# Substitutions in a minibinder against a TRAM domain-containing protein

The target is a TRAM domain-containing protein from Methanosarcinaceae.

Target sequence: MSEVNESDRFECVVINVIDSLMWKGVVVEETRSGGRVYFGKVKPDNFNYGPGDILYLGVKKLPYGTEEMSAEVSLYDSEDRKLDWTFI

Starting binder: SKLRRYARVARRIVKRVESEEDATEIGFALFKHLLVKFPSPRELREAFDGLKDAVQDVVDNNPKLQKFRNTFNEAFDILQEALDEIVKQLQ

The predicted pose of the binder on its target:
Amino acid sequence: MSEVNESDRFECVVINVIDSLMWKGVVVEETRSGGRVYFGKVKPDNFNYGPGDILYLGVKKLPYGTEEMSAEVSLYDSEDRKLDWTFI
Amino acid sequence: SKLRRYARVARRIVKRVESEEDATEIGFALFKHLLVKFPSPRELREAFDGLKDAVQDVVDNNPKLQKFRNTFNEAFDILQEALDEIVKQLQ
Repeated sequence: MSEVNESDRFECVVINVIDSLMWKGVVVEETRSGGRVYFGKVKPDNFNYGPGDILYLGVKKLPYGTEEMSAEVSLYDSEDRKLDWTFI
Repeated sequence: SKLRRYARVARRIVKRVESEEDATEIGFALFKHLLVKFPSPRELREAFDGLKDAVQDVVDNNPKLQKFRNTFNEAFDILQEALDEIVKQLQ
């Protein structure tokens, strides 16, 4: 299996936005795999993105990972600033 | 079951919390992951309740984590409101 470095970045596209009174969420789709990841923050937030916007993913495998949860994934803008992170 | 396996992994992650910031960030990350794994509103609500119960149980049974109880409770109160709004948008 190929090894993933934490410095590697994978292009993704925002495909949906969930915008509520206290929560801002974005669903992204990684361009090559079609894999989807949900990111989100409590407002006030810095998620000024909509469908079609390009962002970048970074992956850090969990040493104790399982089928249900194998890695941390982080979301980055075009200037490599970390916007959020979640599990996958 | 999928919920039981998710709760088991969530418990392992919560046991590794070492700070107030960790508690909040871990709670939020587990919630975001849960939204992907349980896409129907009914399953989401059941899974969220299961996640809350799992976290509370870990805190109750691990003395070193009891100082984070209020932080976890506050995080899950915020997440409950977020879930209610997200479920409305899915319907």

All structures and outcomes here are computed predictions, and none has been confirmed by experiment.

## The helix 1 side of the interface

What happens when the binder changes from R to H at position 16?

Prediction: The substitution is expected to be harmless. R16 lies against the target's loop residue Y64, whereas the shorter H keeps no lasting contact, which suggests that this one contributes little. The starting design remains the running best.

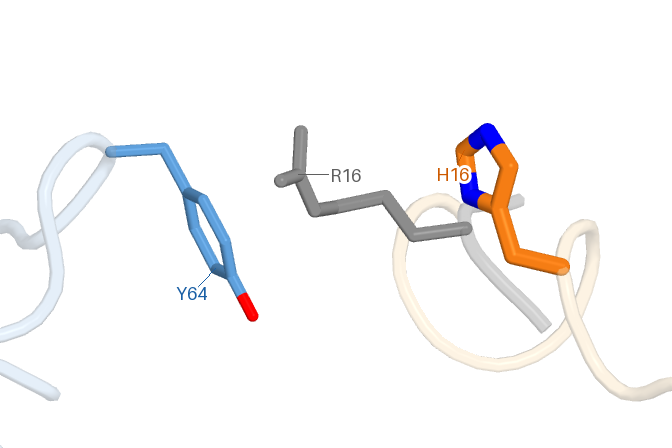
R to H at position 16 near the target's Y64, with the old side chain gray, the new one orange and target residues blue. Here and below, any dashes link polar atoms that lie close in one sampled model; the description keeps to bonds found in a majority of the models.

Does R to E at position 12, a reversal of charge, make a difference?

Prediction: Predicted affinity is about the same. R12 only grazes the target's Y64 and E makes no consistent contact, so there is probably little to lose. The running best stands.

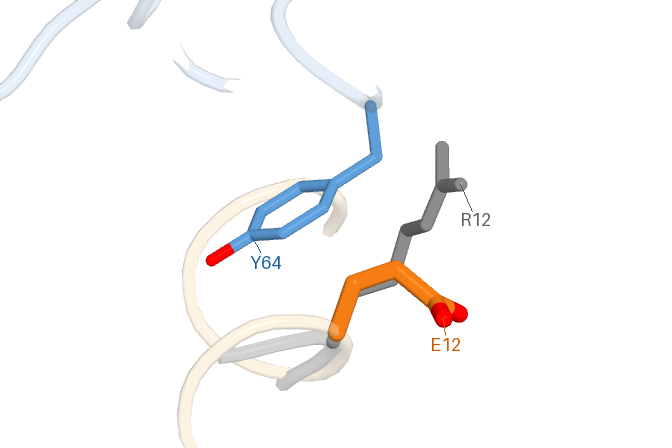
R to E at position 12, with the target's Y64.

## The helix 4 side of the interface

How does the binder respond to E to D at position 81?

Prediction: The modelled interface is essentially unchanged. D is a carbon shorter but keeps both the negative charge and the contact with the target's M22. The running best retains E81.

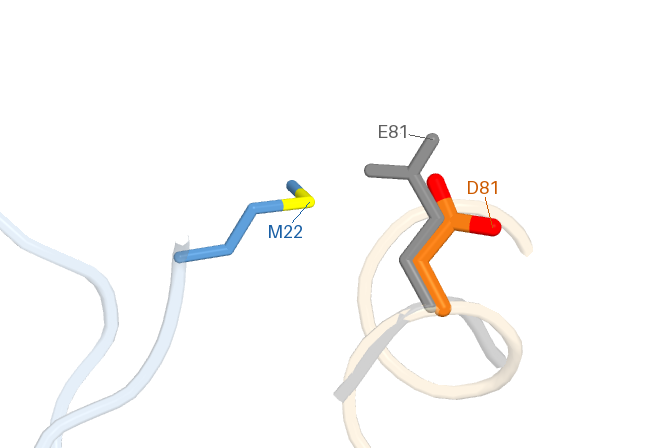
E to D at position 81, with the target's M22.

What about E to Q at position 85?

Prediction: This substitution is predicted to be harmless. Q rests against the target's S20 as E does, so the charge seems dispensable. Elsewhere, binder E81 gains the target's L21 and binder L30 loses the target's M69. The starting design is still the running best.

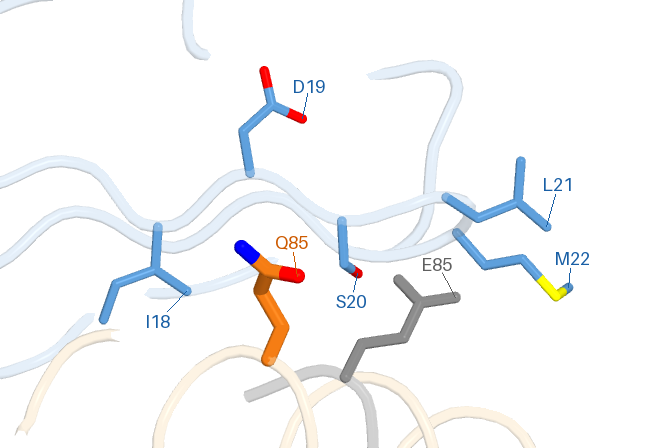
E to Q at position 85, with the target's I18 through M22.

## Helix 2 against the target's strands

What follows from K to R at position 32?

Prediction: The design is expected to be a weaker binder and is set aside. K32 nestles among the target's W23, Y38, F39, G40 and T86, hydrogen bonds to the backbone of target G40 and W85, and forms a salt bridge with target D84. With R, the binder has no reliable placement. The charge is the same, so the broader tip may be what fits poorly.

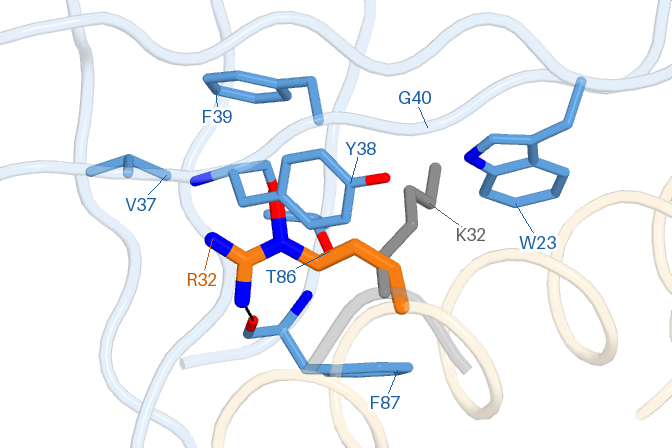
K to R at position 32, with target residues including W23, Y38, G40 and T86.

How does L to V at position 35 affect the design?

Prediction: The modelled interface improves greatly. Both side chains touch the target's Y38, but now binder V36 also reaches the target's V37, and binder E85 the target's I18. The smaller residue may let the helix settle more closely against the strand. This design becomes the running best, and V35 is carried forward.

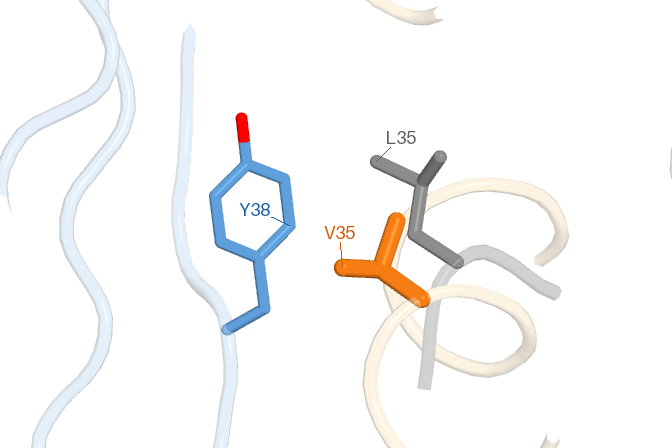
L to V at position 35, with the target's Y38.

With V35 in place, what does E to W at position 25 do?

Prediction: It is expected to hurt badly and is dropped. E25 just brushes the target's W85. A second W might seem a natural stacking partner, yet the complex can no longer be modelled with confidence. The large ring may lack room, though no contacts are available to show this.

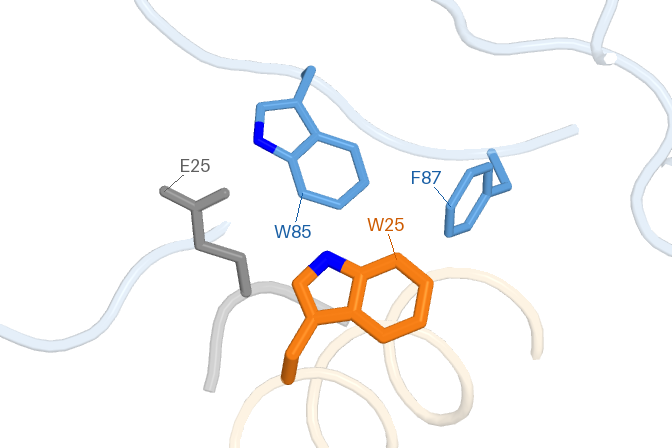
E to W at position 25, with the target's W85 and F87.

## The flanking helices

Does I to L at position 78, in helix 4, matter?

Prediction: Predicted affinity decreases sharply. I78 spans the target's M22 and V42, while L touches only M22, and binder E85 loses the target's I18. The two side chains are equal in size and both hydrophobic, so the position of the branch probably matters. I78 stays.

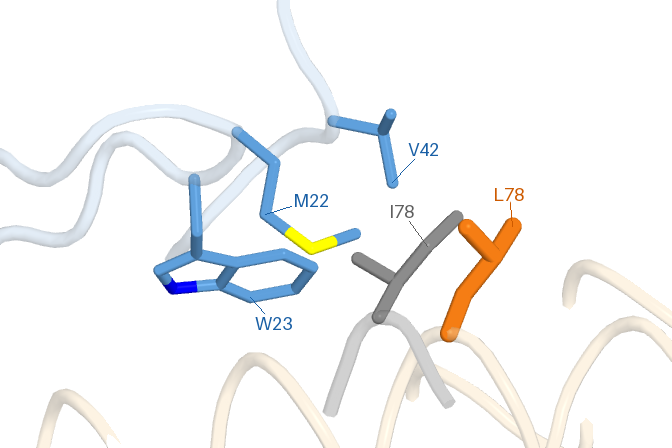
I to L at position 78, with the target's M22, W23 and V42.

What is the effect of Y to K at position 6, in helix 1?

Prediction: The modelled interface deteriorates severely. Like Y, K lies against the target's E68, but it forms no salt bridge. Binder H33 loses its hydrogen bond to the backbone of that E68, and binder I13 and I78 lose the target's M69 and V42 respectively, although binder I86 gains the target's W23. The ring may help hold the helices in position. Y6 is retained.

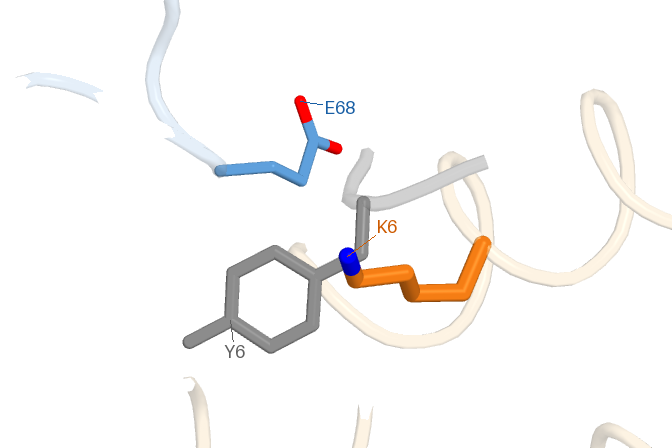
Y to K at position 6, with the target's E68.

How does E to L at position 85, in helix 4, fare?

Prediction: The design is expected to be a much weaker binder and is not kept. L preserves the contacts with the target's I18 and S20 and adds its D19, so contacts alone do not explain the result. Since Q is tolerated in the starting design, a polar side chain may suit the neighborhood of D19 and S20 better.

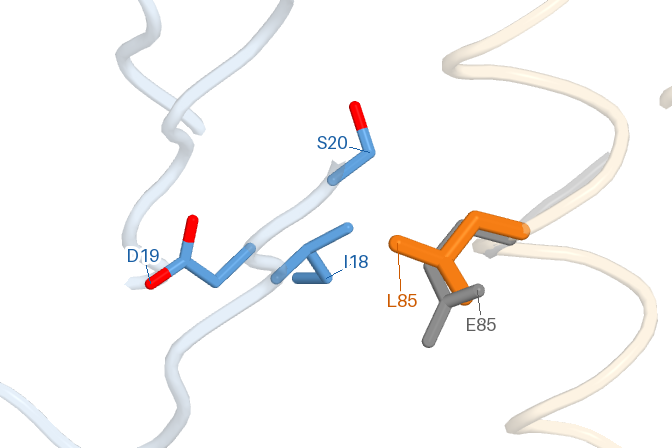
E to L at position 85, with the target's I18, D19 and S20.

## The middle of helix 2

What comes of A to L at position 29?

Prediction: The substitution is predicted to be very harmful. L still touches the target's W85 and F87, but the backbone hydrogen bond from A29 to the target's T86 disappears. Binder R5 also loses its salt bridge with the target's E68, and binder I13 leaves the target's Y64. The added bulk probably pushes the binder off the strand, so A29 stays.

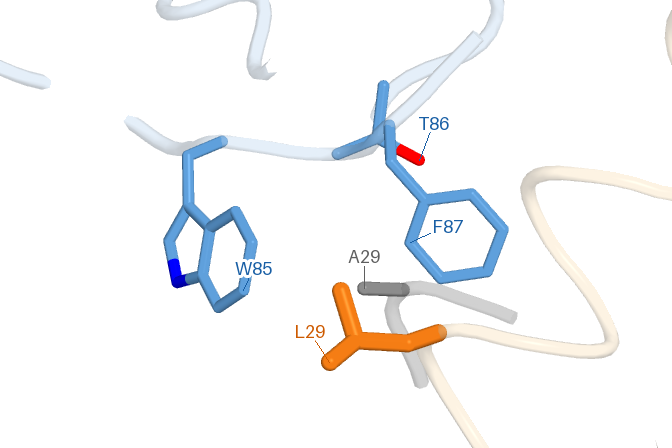
A to L at position 29, with the target's W85, T86 and F87.

What happens with F to L at position 28?

Prediction: Predicted affinity decreases steeply. F28 sits against the target's W23 and V42, and with L the binder's position becomes uncertain. Being hydrophobic is apparently not enough here. The running best is unchanged.

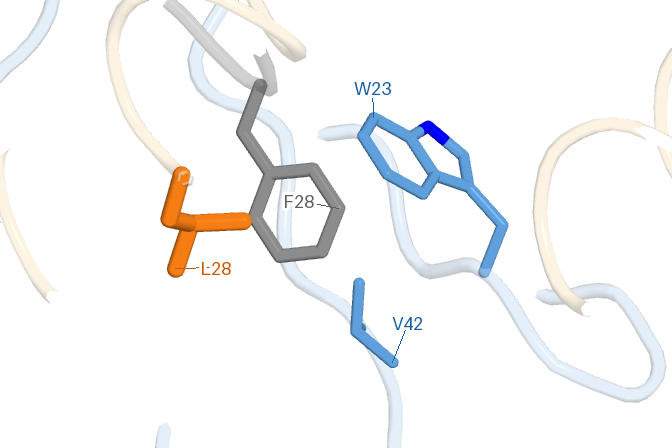
F to L at position 28, with the target's W23 and V42.

And with F to A at position 28?

Prediction: This too is expected to hurt badly. A removes the ring that meets the target's W23 and V42, and no dependable arrangement emerges. Together with L, it suggests a need for a large, flat side chain. F28 is kept.

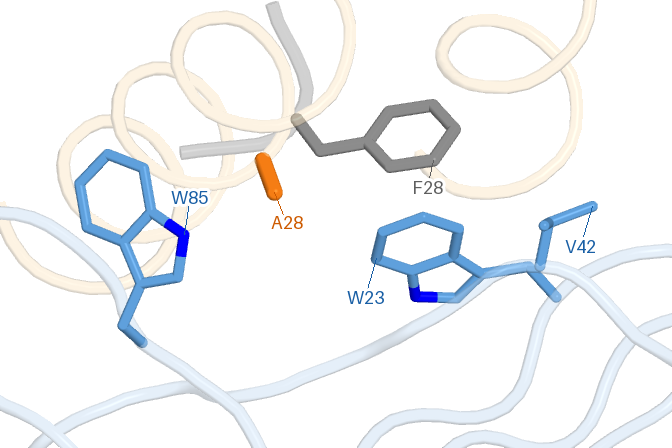
F to A at position 28, laid onto the earlier design's pose, with the target's W23, V42 and W85.

How does the design take F to E at position 31?

Prediction: The modelled interface deteriorates drastically. F31 only skims the target's Y38 in the running best, yet E leaves the binding geometry unresolved. So light a contact hardly explains the loss. The ring may support the binder's own fold, or a charge may be costly in aromatic surroundings. F31 stays.

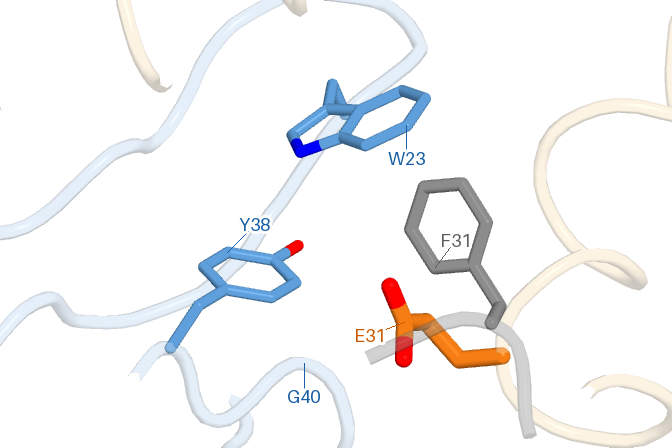
F to E at position 31, with the target's W23, Y38 and G40.

What does K to Q at position 32 do?

Prediction: The design is expected to be a far weaker binder and is discarded. Of the target partners of K32, Q keeps only Y38 and G40, including the hydrogen bond to G40. The salt bridge with target D84 and the bond to target W85 are gone. The binder shifts: its V9 and K37 gain the target's Y64 and E68, while its A29, V35 and V36 lose their links to the target's T86, Y38 and V37 respectively. A shorter, neutral side chain seems unable to anchor the helix.

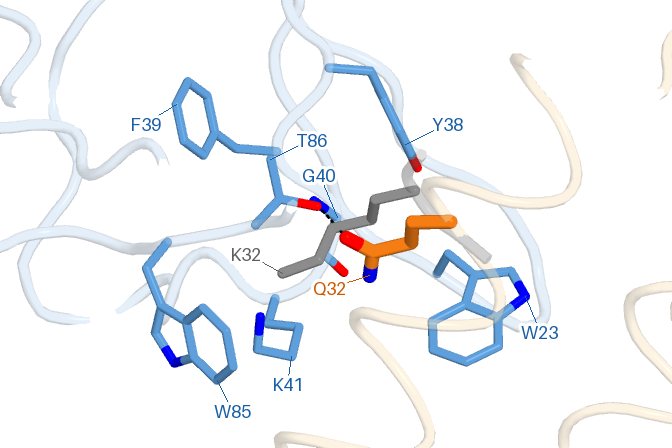
K to Q at position 32, with target residues including Y38, G40, W85 and T86.

How does K to R at position 32 behave now that V35 is present?

Prediction: It is predicted to be strongly harmful. The network that K32 makes around the target's G40, D84 and W85 again gives way to an uncertain placement. V35 does not appear to make room for R, and the running best holds.

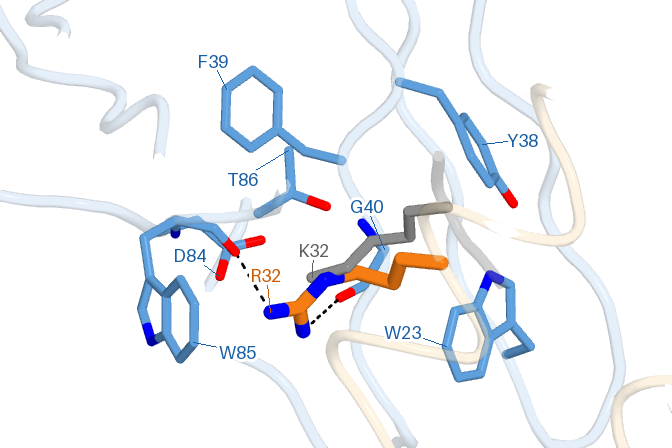
K to R at position 32, with target residues including Y38, G40, D84 and W85.

## Helices 4 and 2 at the interface

What is the result of E to S at position 81, in helix 4?

Prediction: Predicted affinity decreases. E81 lies along the target's L21 and M22, whereas S hardly reaches M22. Binder E85 loses the target's I18, though binder A29 gains the target's T86. Given that D is tolerated in the starting design, S may be too short or may lack a useful charge. E81 is retained.

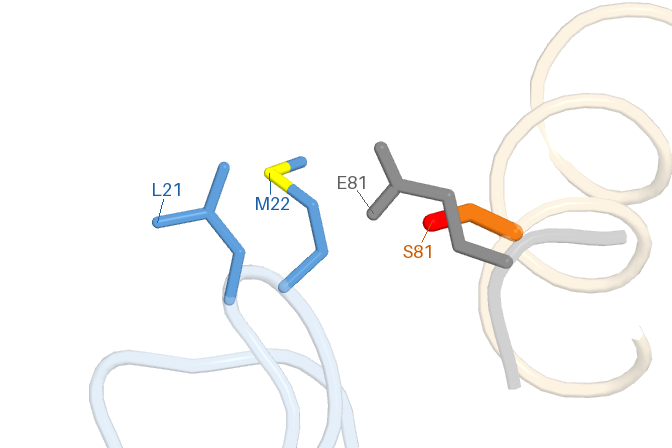
E to S at position 81, with the target's L21 and M22.

What about K to N at position 32, in helix 2?

Prediction: The modelled interface deteriorates greatly, and K32 stays. N has neither the reach nor the charge with which K engages the target's D84 and nearby backbone, and the binder finds no convincing position. The results for R, Q and N together suggest that the site needs length, a positive charge and a compact tip.

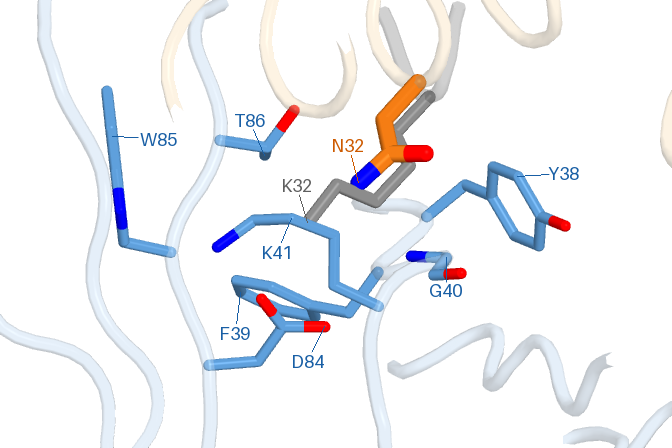
K to N at position 32, with target residues including Y38, G40, D84 and W85.

How does V to L at position 36, in the same helix, turn out?

Prediction: The design is expected to be a much stronger binder. V36 touches the target's V37 and Y38, and L extends to its V27 and R36 as well, plausibly covering more nonpolar surface on the strands. Binder E25 and A29 gain contact with the target's W85 and T86 respectively, and binder Q89 hydrogen bonds to the backbone of target D19, while binder E85 loses the target's I18. This design becomes the running best.

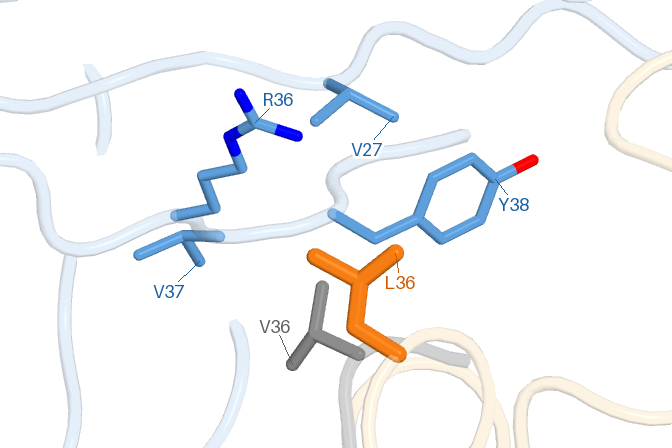
V to L at position 36, with the target's V27, R36, V37 and Y38.

## What this target wants from a binder

The best design overall carries L to V at position 35 and V to L at position 36. Its interface is modelled with confidence and is predicted to be far better than that of the starting design.

Final binder: SKLRRYARVARRIVKRVESEEDATEIGFALFKHLVLKFPSPRELREAFDGLKDAVQDVVDNNPKLQKFRNTFNEAFDILQEALDEIVKQLQ

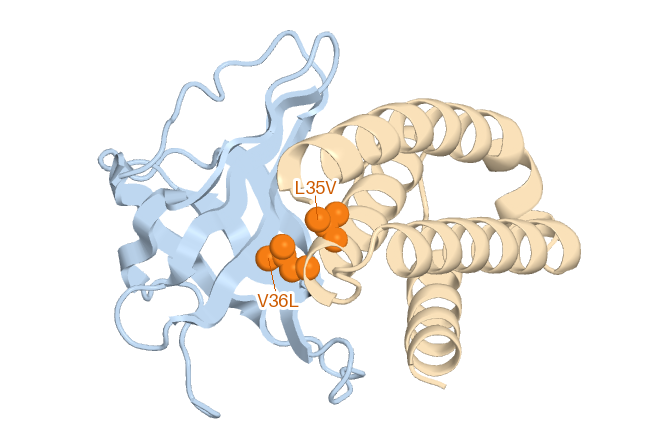
The final complex, with the target pale blue, the binder pale orange and side chains that differ from the start as orange spheres.

The predictions favor a closely fitted helix 2. Binder K32 anchors it through the target's D84 and the backbone of target G40 and W85. Position 28 needs an aromatic ring against the target's W23, position 29 a small residue against the target's W85 to F87, and position 31 does better with F than with an acid. Near the target's Y38, a compact hydrophobic residue is preferred at position 35 and a longer one at position 36.

On the flanks, the predictions favor binder Y6 beside the target's E68, I78 against the target's M22 and V42, an acidic residue at position 81 and a polar one at position 85. Binder positions 12 and 16 tolerate the substitutions tried.

The changes predicted to hurt, and so to be avoided, include added bulk at positions 25 and 29, loss of the rings at positions 6, 28 and 31, and every tested replacement for K32. Even exchanges as similar as K to R or I to L can be costly in these models, where side chain shape appears to count as much as chemical class.